User: A tyrosine on one helix stands out in this site on a LuxR family transcriptional regulator from Rubrobacter taiwanensis. How does an antibody Fv fit around it?

Target: MSTEQALEYALSEEEPPPPPEPRRAPDYLTRREREVATLAAQGFTNHRIAAELSISEYTVANHLRSILKKLGLRSRAQIPSRL

Starting Fv: VH: QVQLVQSGAEVKKPGASVKVSCKASGYNFTKYYMHWVRQAPGQGLEWMGWISPNGSETNFAQIFQGRVTLTRDTSISTAYMDLNRLKSDDTAVYYCARLYIDFDENFPLGMDVWGAGTTVTVSS VL: DIQMTQSPSSLSASVGDRVTITCQASQDIGEDVNWYQQQPGKAPKLLIYDDDVLHTGVPSRFSGSGSGTDFTFTISSLQPEDIGTYYCQQNYEGATFGGGTKLEIK

Predicted starting complex, target first:
């Protein structure tokens, strides 16, 4: 995905339906990705997430990119609907 | 155009230190991480570390912890890599590389612009 | 540090051949892998980021795929200018490289 395609993807607001029960959307995420997604869903900034998990903002941003891709989301604001 | 211009070749003795500079032009230096990567003769690429856009964070591969220092001077758009206690197996070409990012979310993507490399030779 | 085990270490192929290179990560890294080309005497060049996204100006014969621990880089039809060494690089935590695959043209 190009930078421009990633931007268009993140700005697109089509939200997929949640997955059926009993499988949870978090089954797609690594342990660290799940921790980041949970904090992002609570509205934490990357800086605060990085501080909370004792990792760099670089790593947080990288996990968020992976989280959005794995969950088929266009922006971090949509993460709560998939957790 | 985007460029990274590195300082010239260095010849050092074991136990010495080396400081390689990397001057950026053609983009906003203060918005991008800078990676450092080395390559010993006939060998593969070895990631050394990165420094954050404002210089407040650094991260290093485990084998370089305690020997490498990364700094940057935004007034002259220049990043620096200092490696101390040099050994003969530190002989390598040292590259700086800019991290390509997605501007909206600042997602780190890949190392899109590289310097031409600085040859450091460590010999007795 | 996350280790990237790349194979093969070298290969030789003819123009027009399909070339496949693999990398295995020491842990689940999702899709956070990049691929670089380094031609002799030159600095590396970014080809693919985020597993399967072509960097600007990279020909469509290059592709990447995979997730978790197993990743594949493919050249669908080898061209003479594709000579060089190819590296995977994890972008999950740190930025470690695979050992490289030297590609020679017959």
């Amino acid at each position: 995905m190009s930078t421009e395609q990633a931007l268009e993807y993140a700005l697109s607001e089509e939200e997929p339906p949640p997955p059926p029960e009993p499988r949870r959307a978090p089954d797609y995420l690594t342990r660290r990705e799940r921790e980041v997604a949970t904090l992002a869903a609570q509205g934490f900034t990357n800086h605060r997430i990085a501080a909370e998990l004792s990792i760099s903002e670089y790593t947080v941003a990288n996990h968020l990119r992976s989280i959005l891709k794995k969950l088929g989301l266009r922006s971090r604001a949509q993460i709560p609907s998939r957790l | 155009q985007v460029q990274l211009v590195q300082s010239g070749a260095e010849v050092k003795k074991p136990g010495a230190s080396v400081k390689v500079s990397c001057k950026a032009s053609g983009y906003n230096f203060t918005k991008y991480y800078m990676h450092w990567v080395r390559q010993a003769p006939g060998q593969g690429l070895e990631w050394m570390g990165w420094i954050s856009p404002n210089g407040s964070e650094t991260n290093f591969a485990q084998i370089f912890q305690g020997r490498v220092t990364l700094t940057r001077d935004t007034s002259i758009s220049t990043a620096y890599m200092d490696l101390n206690r040099l050994k003969s197996d530190d002989t390598a070409v040292y590259y700086c590389a800019r991290l390509y990012i997605d501007f909206d979310e600042n997602f780190p993507l890949g190392m899109d612009v590289w310097g031409a490399g600085t040859t450091v030779t460590v010999s007795s | 540090d996350i280790q990237m085990t790349q194979s093969p270490s070298s290969l030789s192929a003819s123009v027009g051949d399909r070339v496949t290179i693999t990398c295995q990560a020491s842990q689940d890294i999702g899709e956070d892998v990049n691929w670089y080309q380094q031609q002799p005497g030159k600095a590396p060049k970014l080809l693919i980021y985020d597993d399967d996204v072509l960097h600007t100006g990279v020909p469509s014969r290059f592709s990447g795929s995979g997730s978790g621990t197993d990743f594949t880089f493919t050249i669908s039809s080898l061209q003479p200018e594709d000579i060089g060494t190819y590296y995977c690089q994890q972008n999950y935590e740190g930025a470690t490289f695979g050992g490289g695959t030297k590609l020679e043209i017959k």

Expert: The structures and outcomes here are all a model's predictions, plausible but untested. Numbering is sequential along each chain, and residues not marked VH or VL are the target's. That tyrosine, Y58, lies against VH Y33, H35, W50, L99 and P108, while VL acids face R65 and K69.

User: Take VH E105Y, VH F107L and VL G94I. Only VH F107 makes steady contact, with A61, L64, R65 and L68. Would this variant improve our hit?

Expert: No, it is a predicted setback. No reliable pose emerges, so the cause is unclear. The start remains the working design.

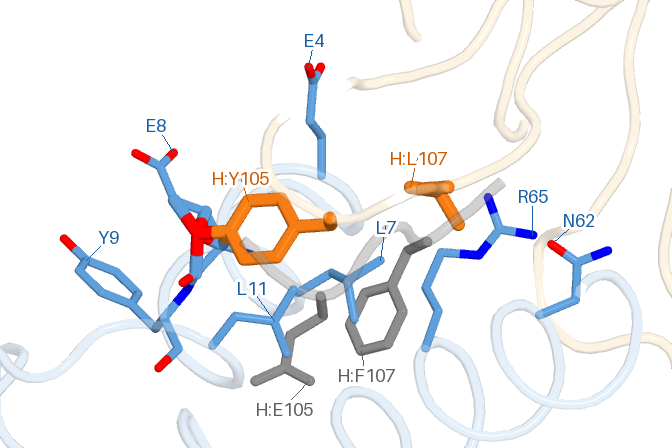
VH F107L and E105Y with target residues including N62 and R65; old side chains are gray, new ones orange and the target's blue. The close-ups each come from a single predicted structure, whose polar contacts are dashed; a bond that most other predictions lack is treated as absent in the text.

User: VL E31 pairs with K69, and VL N91 hydrogen-bonds to Y58 and N62. After VL E31R and N91D, is binding up, down or flat?

Expert: Down, by prediction, with no settled pose. Arginine facing K69 may be repelled, though either replacement could be responsible.

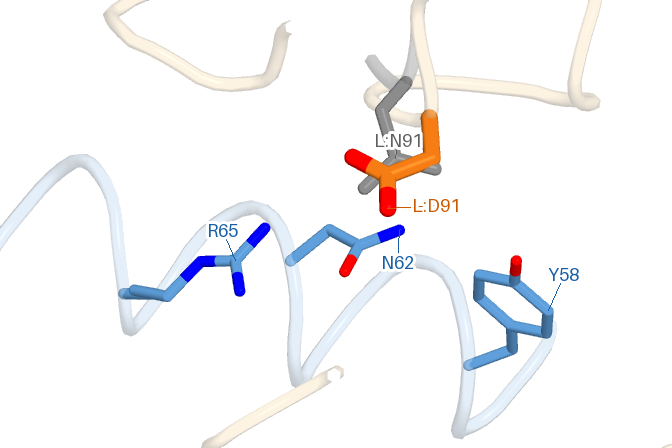
VL N91D with Y58, N62 and R65.

User: VH Y33 rests on Y58, VL D32 pairs with R65 near E33, and VH Y100 and D104 lack steady contacts. Do VH Y33I, Y100R and D104T with VL D32E disrupt association?

Expert: Yes, in the model. The pose is uncertain, but losing a ring beside Y58 is one possible cause.

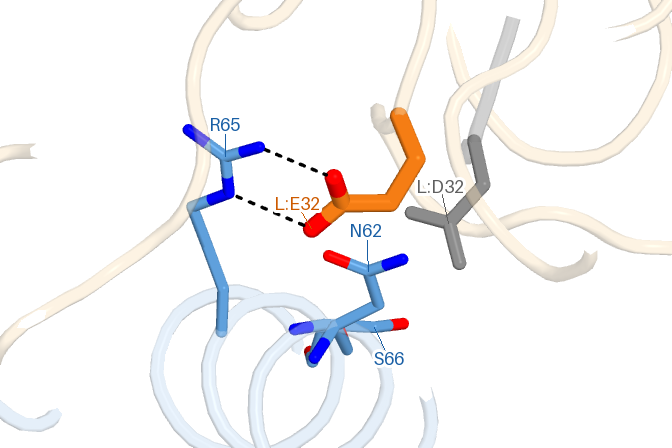
VL D32E with N62, R65 and S66.

User: Consider VH L99D and E105Y with VL D32Q and D51A. VH L99 touches Y58, VH E105 is free, VL D32 sits by R65 and E33, and VL D51 grazes K69. Does this variant hold on more tightly?

Expert: The prediction is yes, making it the working design. In a shifted pose, VH D99 hydrogen-bonds to Y58, and VH Y105 reaches L68, R74 and the L73 backbone. VL Q32 hydrogen-bonds to E33 and H63, while VL A51 loses contact. The new bonds and relief of repulsion near E33 plausibly share the credit.

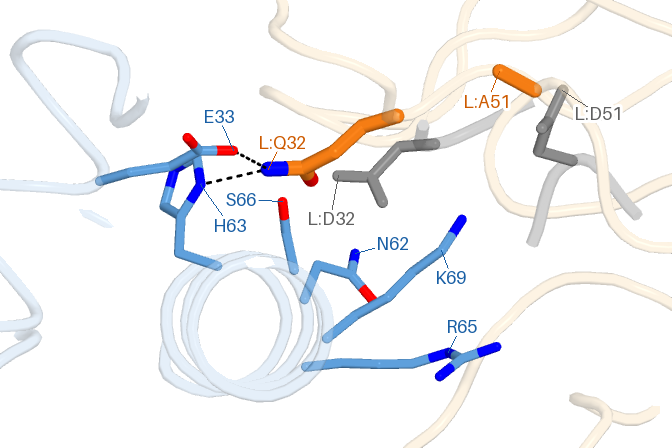
VL D32Q and D51A with target residues including E33, H63 and K69.

User: Now VH E57 faces the target's E57, VH D102 grazes R65, VH L109 leans on it, and VL Y92 contacts T30, R32 and H63. Is binding better or worse after VH E57R, D102E and L109W with VL Y92T?

Expert: Neither; it is expected to be similar, so the working design stays. VH R57 pairs with target E57, and VH W109 covers R65, S66 and K69. VL T92 gives up the tyrosine's contacts for a backbone bond to T59, so gains and losses may cancel.

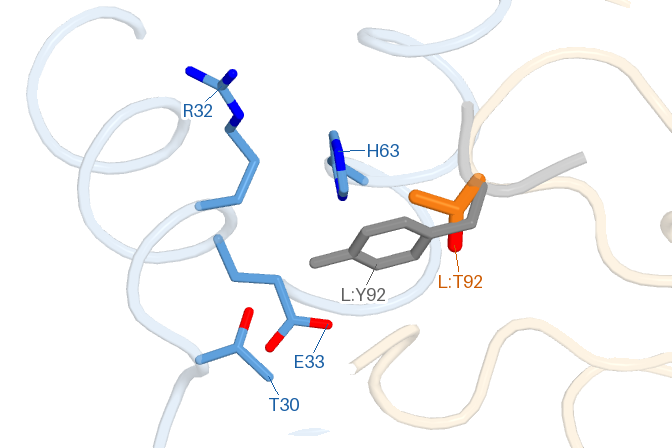
VL Y92T with T30, R32, E33 and H63.

User: What happens with VH Y33I and VL Y92H, replacing the rings against Y58 and against T30, R32 and H63?

Expert: Predicted binding falls sharply, leaving no dependable pose. Both smaller side chains may cover their patches poorly.

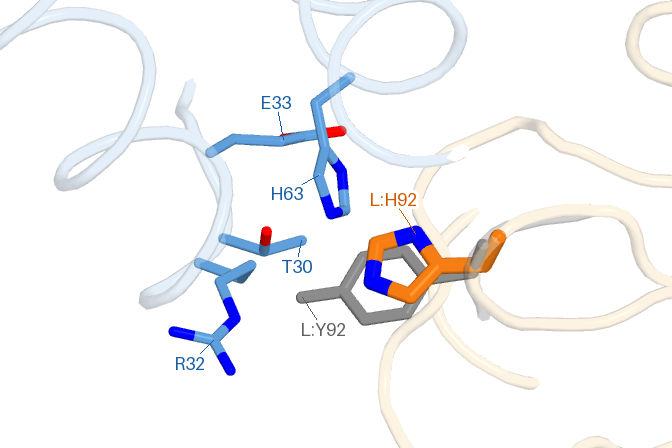
VL Y92H with T30, R32, E33 and H63.

User: VL D52 pairs with K69, and VL N91 contacts N62. Would VL D52Q and N91L be an improvement?

Expert: No, the model suggests a lateral change, and neither is kept. VL Q52 leaves K69, and VL L91 only brushes Y58 and N62. New salt bridges, VL D50 to K69 and VL E93 to R32, may compensate.

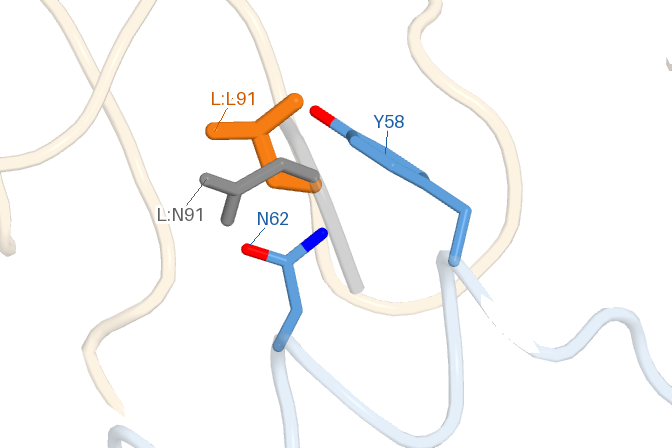
VL N91L with Y58 and N62, the old binder overlaid on the new pose.

User: VH Y33 meets Y58, VH F107 meets L64, R65 and L68, and VH P108 meets Y58 and A61. With VH Y33F, F107W and P108E, which way does binding go?

Expert: Far down, in the prediction, with no trustworthy pose. Extra bulk or charge in this snug region could explain it.

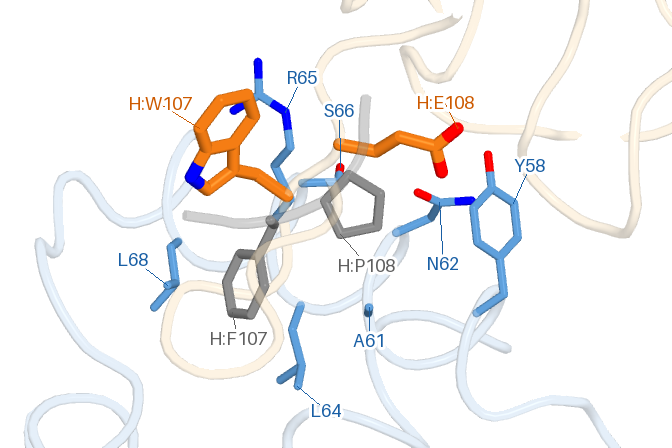
VH F107W and P108E on the earlier pose, with target residues including Y58, A61 and R65.

User: VH D102 skims R65, and VL Y92 lies on T30, R32 and H63. Do VH D102G and VL Y92H disturb the complex?

Expert: Yes, association is predicted to weaken, and the pose is unresolved. Histidine may fit poorly, or glycine may loosen the loop.

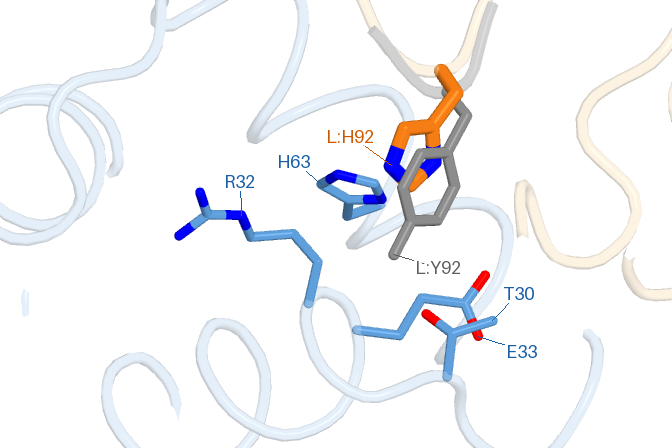
VL Y92H on the earlier pose, with T30, R32, E33 and H63.

User: Combine VL Y92H, at that same patch, with VH E57D, Y105H and L109M. Those VH positions face target E57, the L68 and R74 patch, and R65, respectively. Is the grip tighter?

Expert: Seemingly not; the modelled grip loosens. Without a clear pose, the loss of two contacting tyrosines is only a suspect.

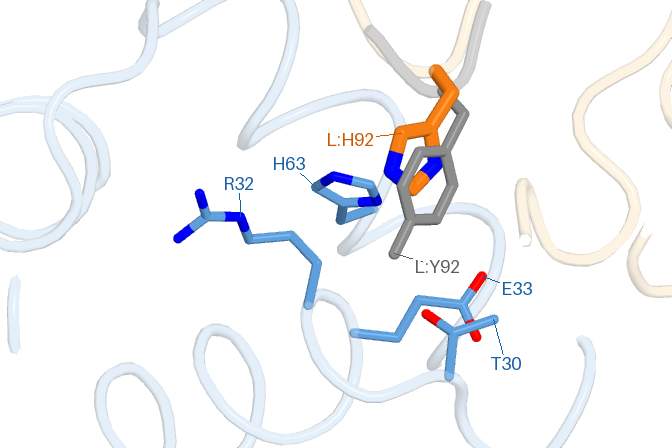
VL Y92H overlaid on the earlier pose beside T30, R32, E33 and H63.

User: VH Y33Q, P108A and L109I alter contacts with Y58, A61 and R65, and VL Y92W alters the ring on H63. Better or worse?

Expert: Much worse, the model indicates, and no pose is convincing. Stripping two rings from around Y58 may be costly.

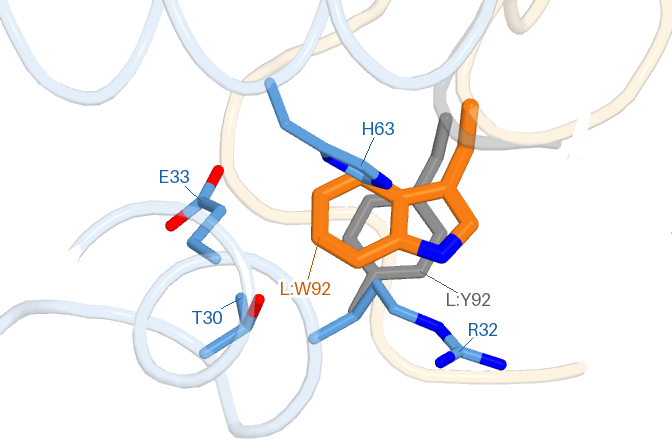
VL Y92W on the earlier pose, with T30, R32, E33 and H63.

User: What becomes of binding with VH Y33V, VH E57Y and VL Y92H, at positions facing Y58, target E57 and H63?

Expert: It is expected to drop steeply, without a defined pose. The same two tyrosines are gone, suggesting that at least one matters.

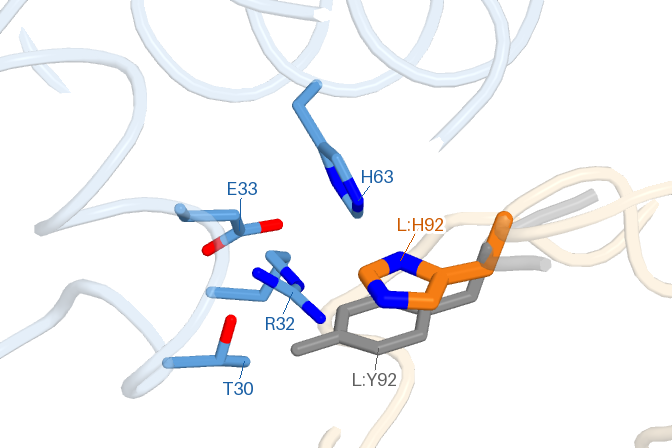
VL Y92H placed in the earlier pose near T30, R32, E33 and H63.

User: VH F107 lies on L64, R65 and L68, while VL A95 has no steady partner. Would VH F107L with VL A95P improve our hit?

Expert: Yes, a large predicted improvement, and it becomes the working design. VH L107 makes no steady contact, but VL P95 nestles against Y58, and VL N91 hydrogen-bonds to Y58 and N62. Proline may brace that loop, though its effect is not isolated.

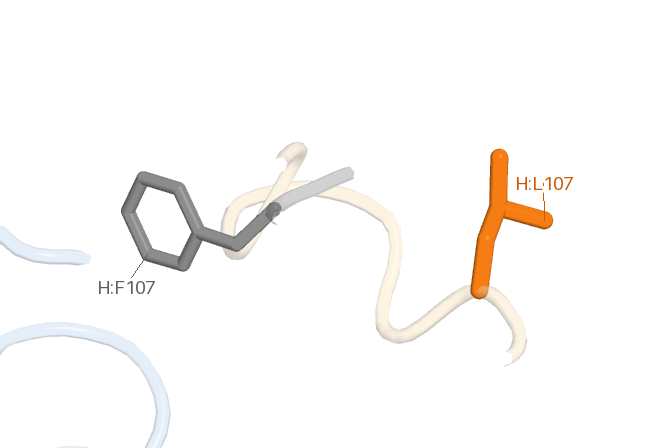
VH F107L, the old binder overlaid on the new pose, with no target residue close enough to draw.

User: VH M34 lacks steady contact, and VL V53 touches K69. Up, down or flat after VH M34L and VL V53T?

Expert: Up, as computed, and both carry forward. The pose shifts, VL T53 hydrogen-bonds to K69, and VL E31 pairs with K70. VH L34 still has no partner. A hydroxyl probably suits lysine's charged tip better than a methyl does.

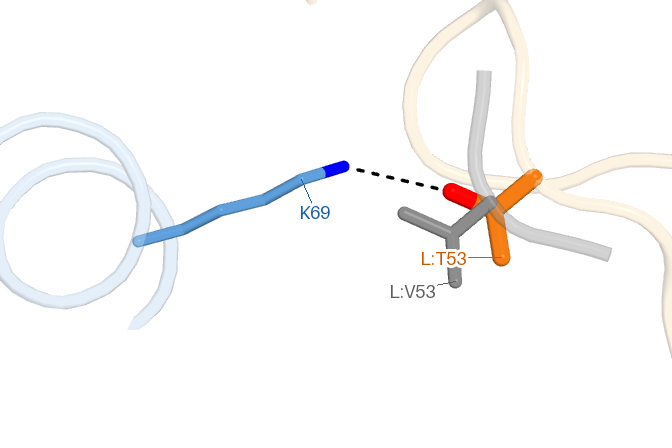
VL V53T with K69.

User: VH W50 covers S56 and Y58, VH Y105 covers R65 and L68, VH L109 touches R65, and VL I29 grazes T30. Do VH W50F, Y105F and L109T with VL I29F disrupt association?

Expert: No, predicted association is about the same, so the working design stands. The new VH residues keep those contacts, perhaps explaining the tolerance. VH F105 adds K69, but VL F29 leaves T30 and VH H35 loses its bond to Y58.

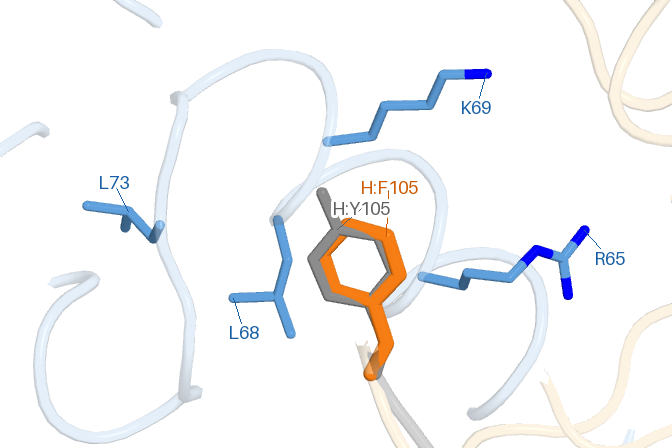
VH Y105F with R65, L68, K69 and L73.

User: VH Y100 has no steady contact, VH D104 pairs with R74, and VL G94 brushes T59. Do VH Y100G, VH D104E and VL G94I tighten the hold?

Expert: Seemingly yes, in the model, and all are kept. Only VH E104 touches the target, grazing R74. The pose shifts and VL D28 pairs with R24, but the replacements' own contacts don't explain the gain.

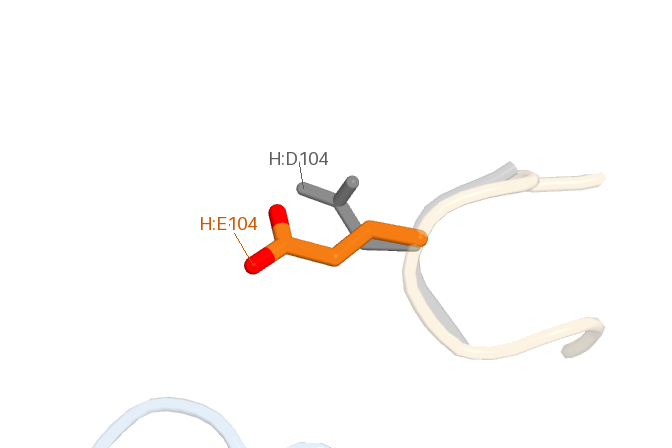
VH D104E, the old binder overlaid on the new pose, with no target residue near enough to show.

User: Which design comes out best, and what does this target want?

Expert: That last variant, with a confident modelled interface and predicted binding far above the start: VH: QVQLVQSGAEVKKPGASVKVSCKASGYNFTKYYLHWVRQAPGQGLEWMGWISPNGSETNFAQIFQGRVTLTRDTSISTAYMDLNRLKSDDTAVYYCARDGIDFEYNLPLGMDVWGAGTTVTVSS VL: DIQMTQSPSSLSASVGDRVTITCQASQDIGEQVNWYQQQPGKAPKLLIYDADTLHTGVPSRFSGSGSGTDFTFTISSLQPEDIGTYYCQQNYEIPTFGGGTKLEIK

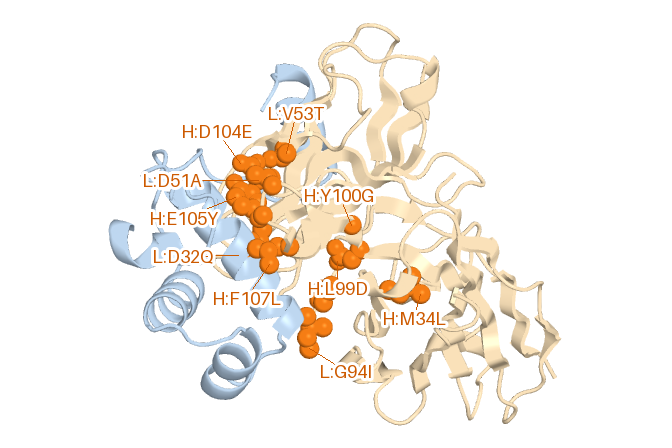
The final complex, target pale blue and binder pale orange, with changed side chains as orange spheres.

It includes VH E105Y, VH F107L and VL G94I, which together fared worse in the starting design, so context seems to matter.

The predictions favor enclosing Y58 with rings at VH 33, 50 and 108, and hydrogen bonds from VH H35 and D99. They favor an aromatic at VH 105 over R65 and L68, and leucine at VH 107, which ends up against A61, L64 and R65. On VL, they favor neutral glutamine at 32 beside E33 and H63, tyrosine at 92, proline at 95, and acids or a hydroxyl at 28, 31, 50, 52 and 53 toward R24, R65, K69 and K70.

They argue against replacing VH Y33 or P108, placing histidine or tryptophan at VL 92, or combining arginine at VL 31 with aspartate at VL 91. Each warning comes from grouped replacements, so no single one is proven harmful.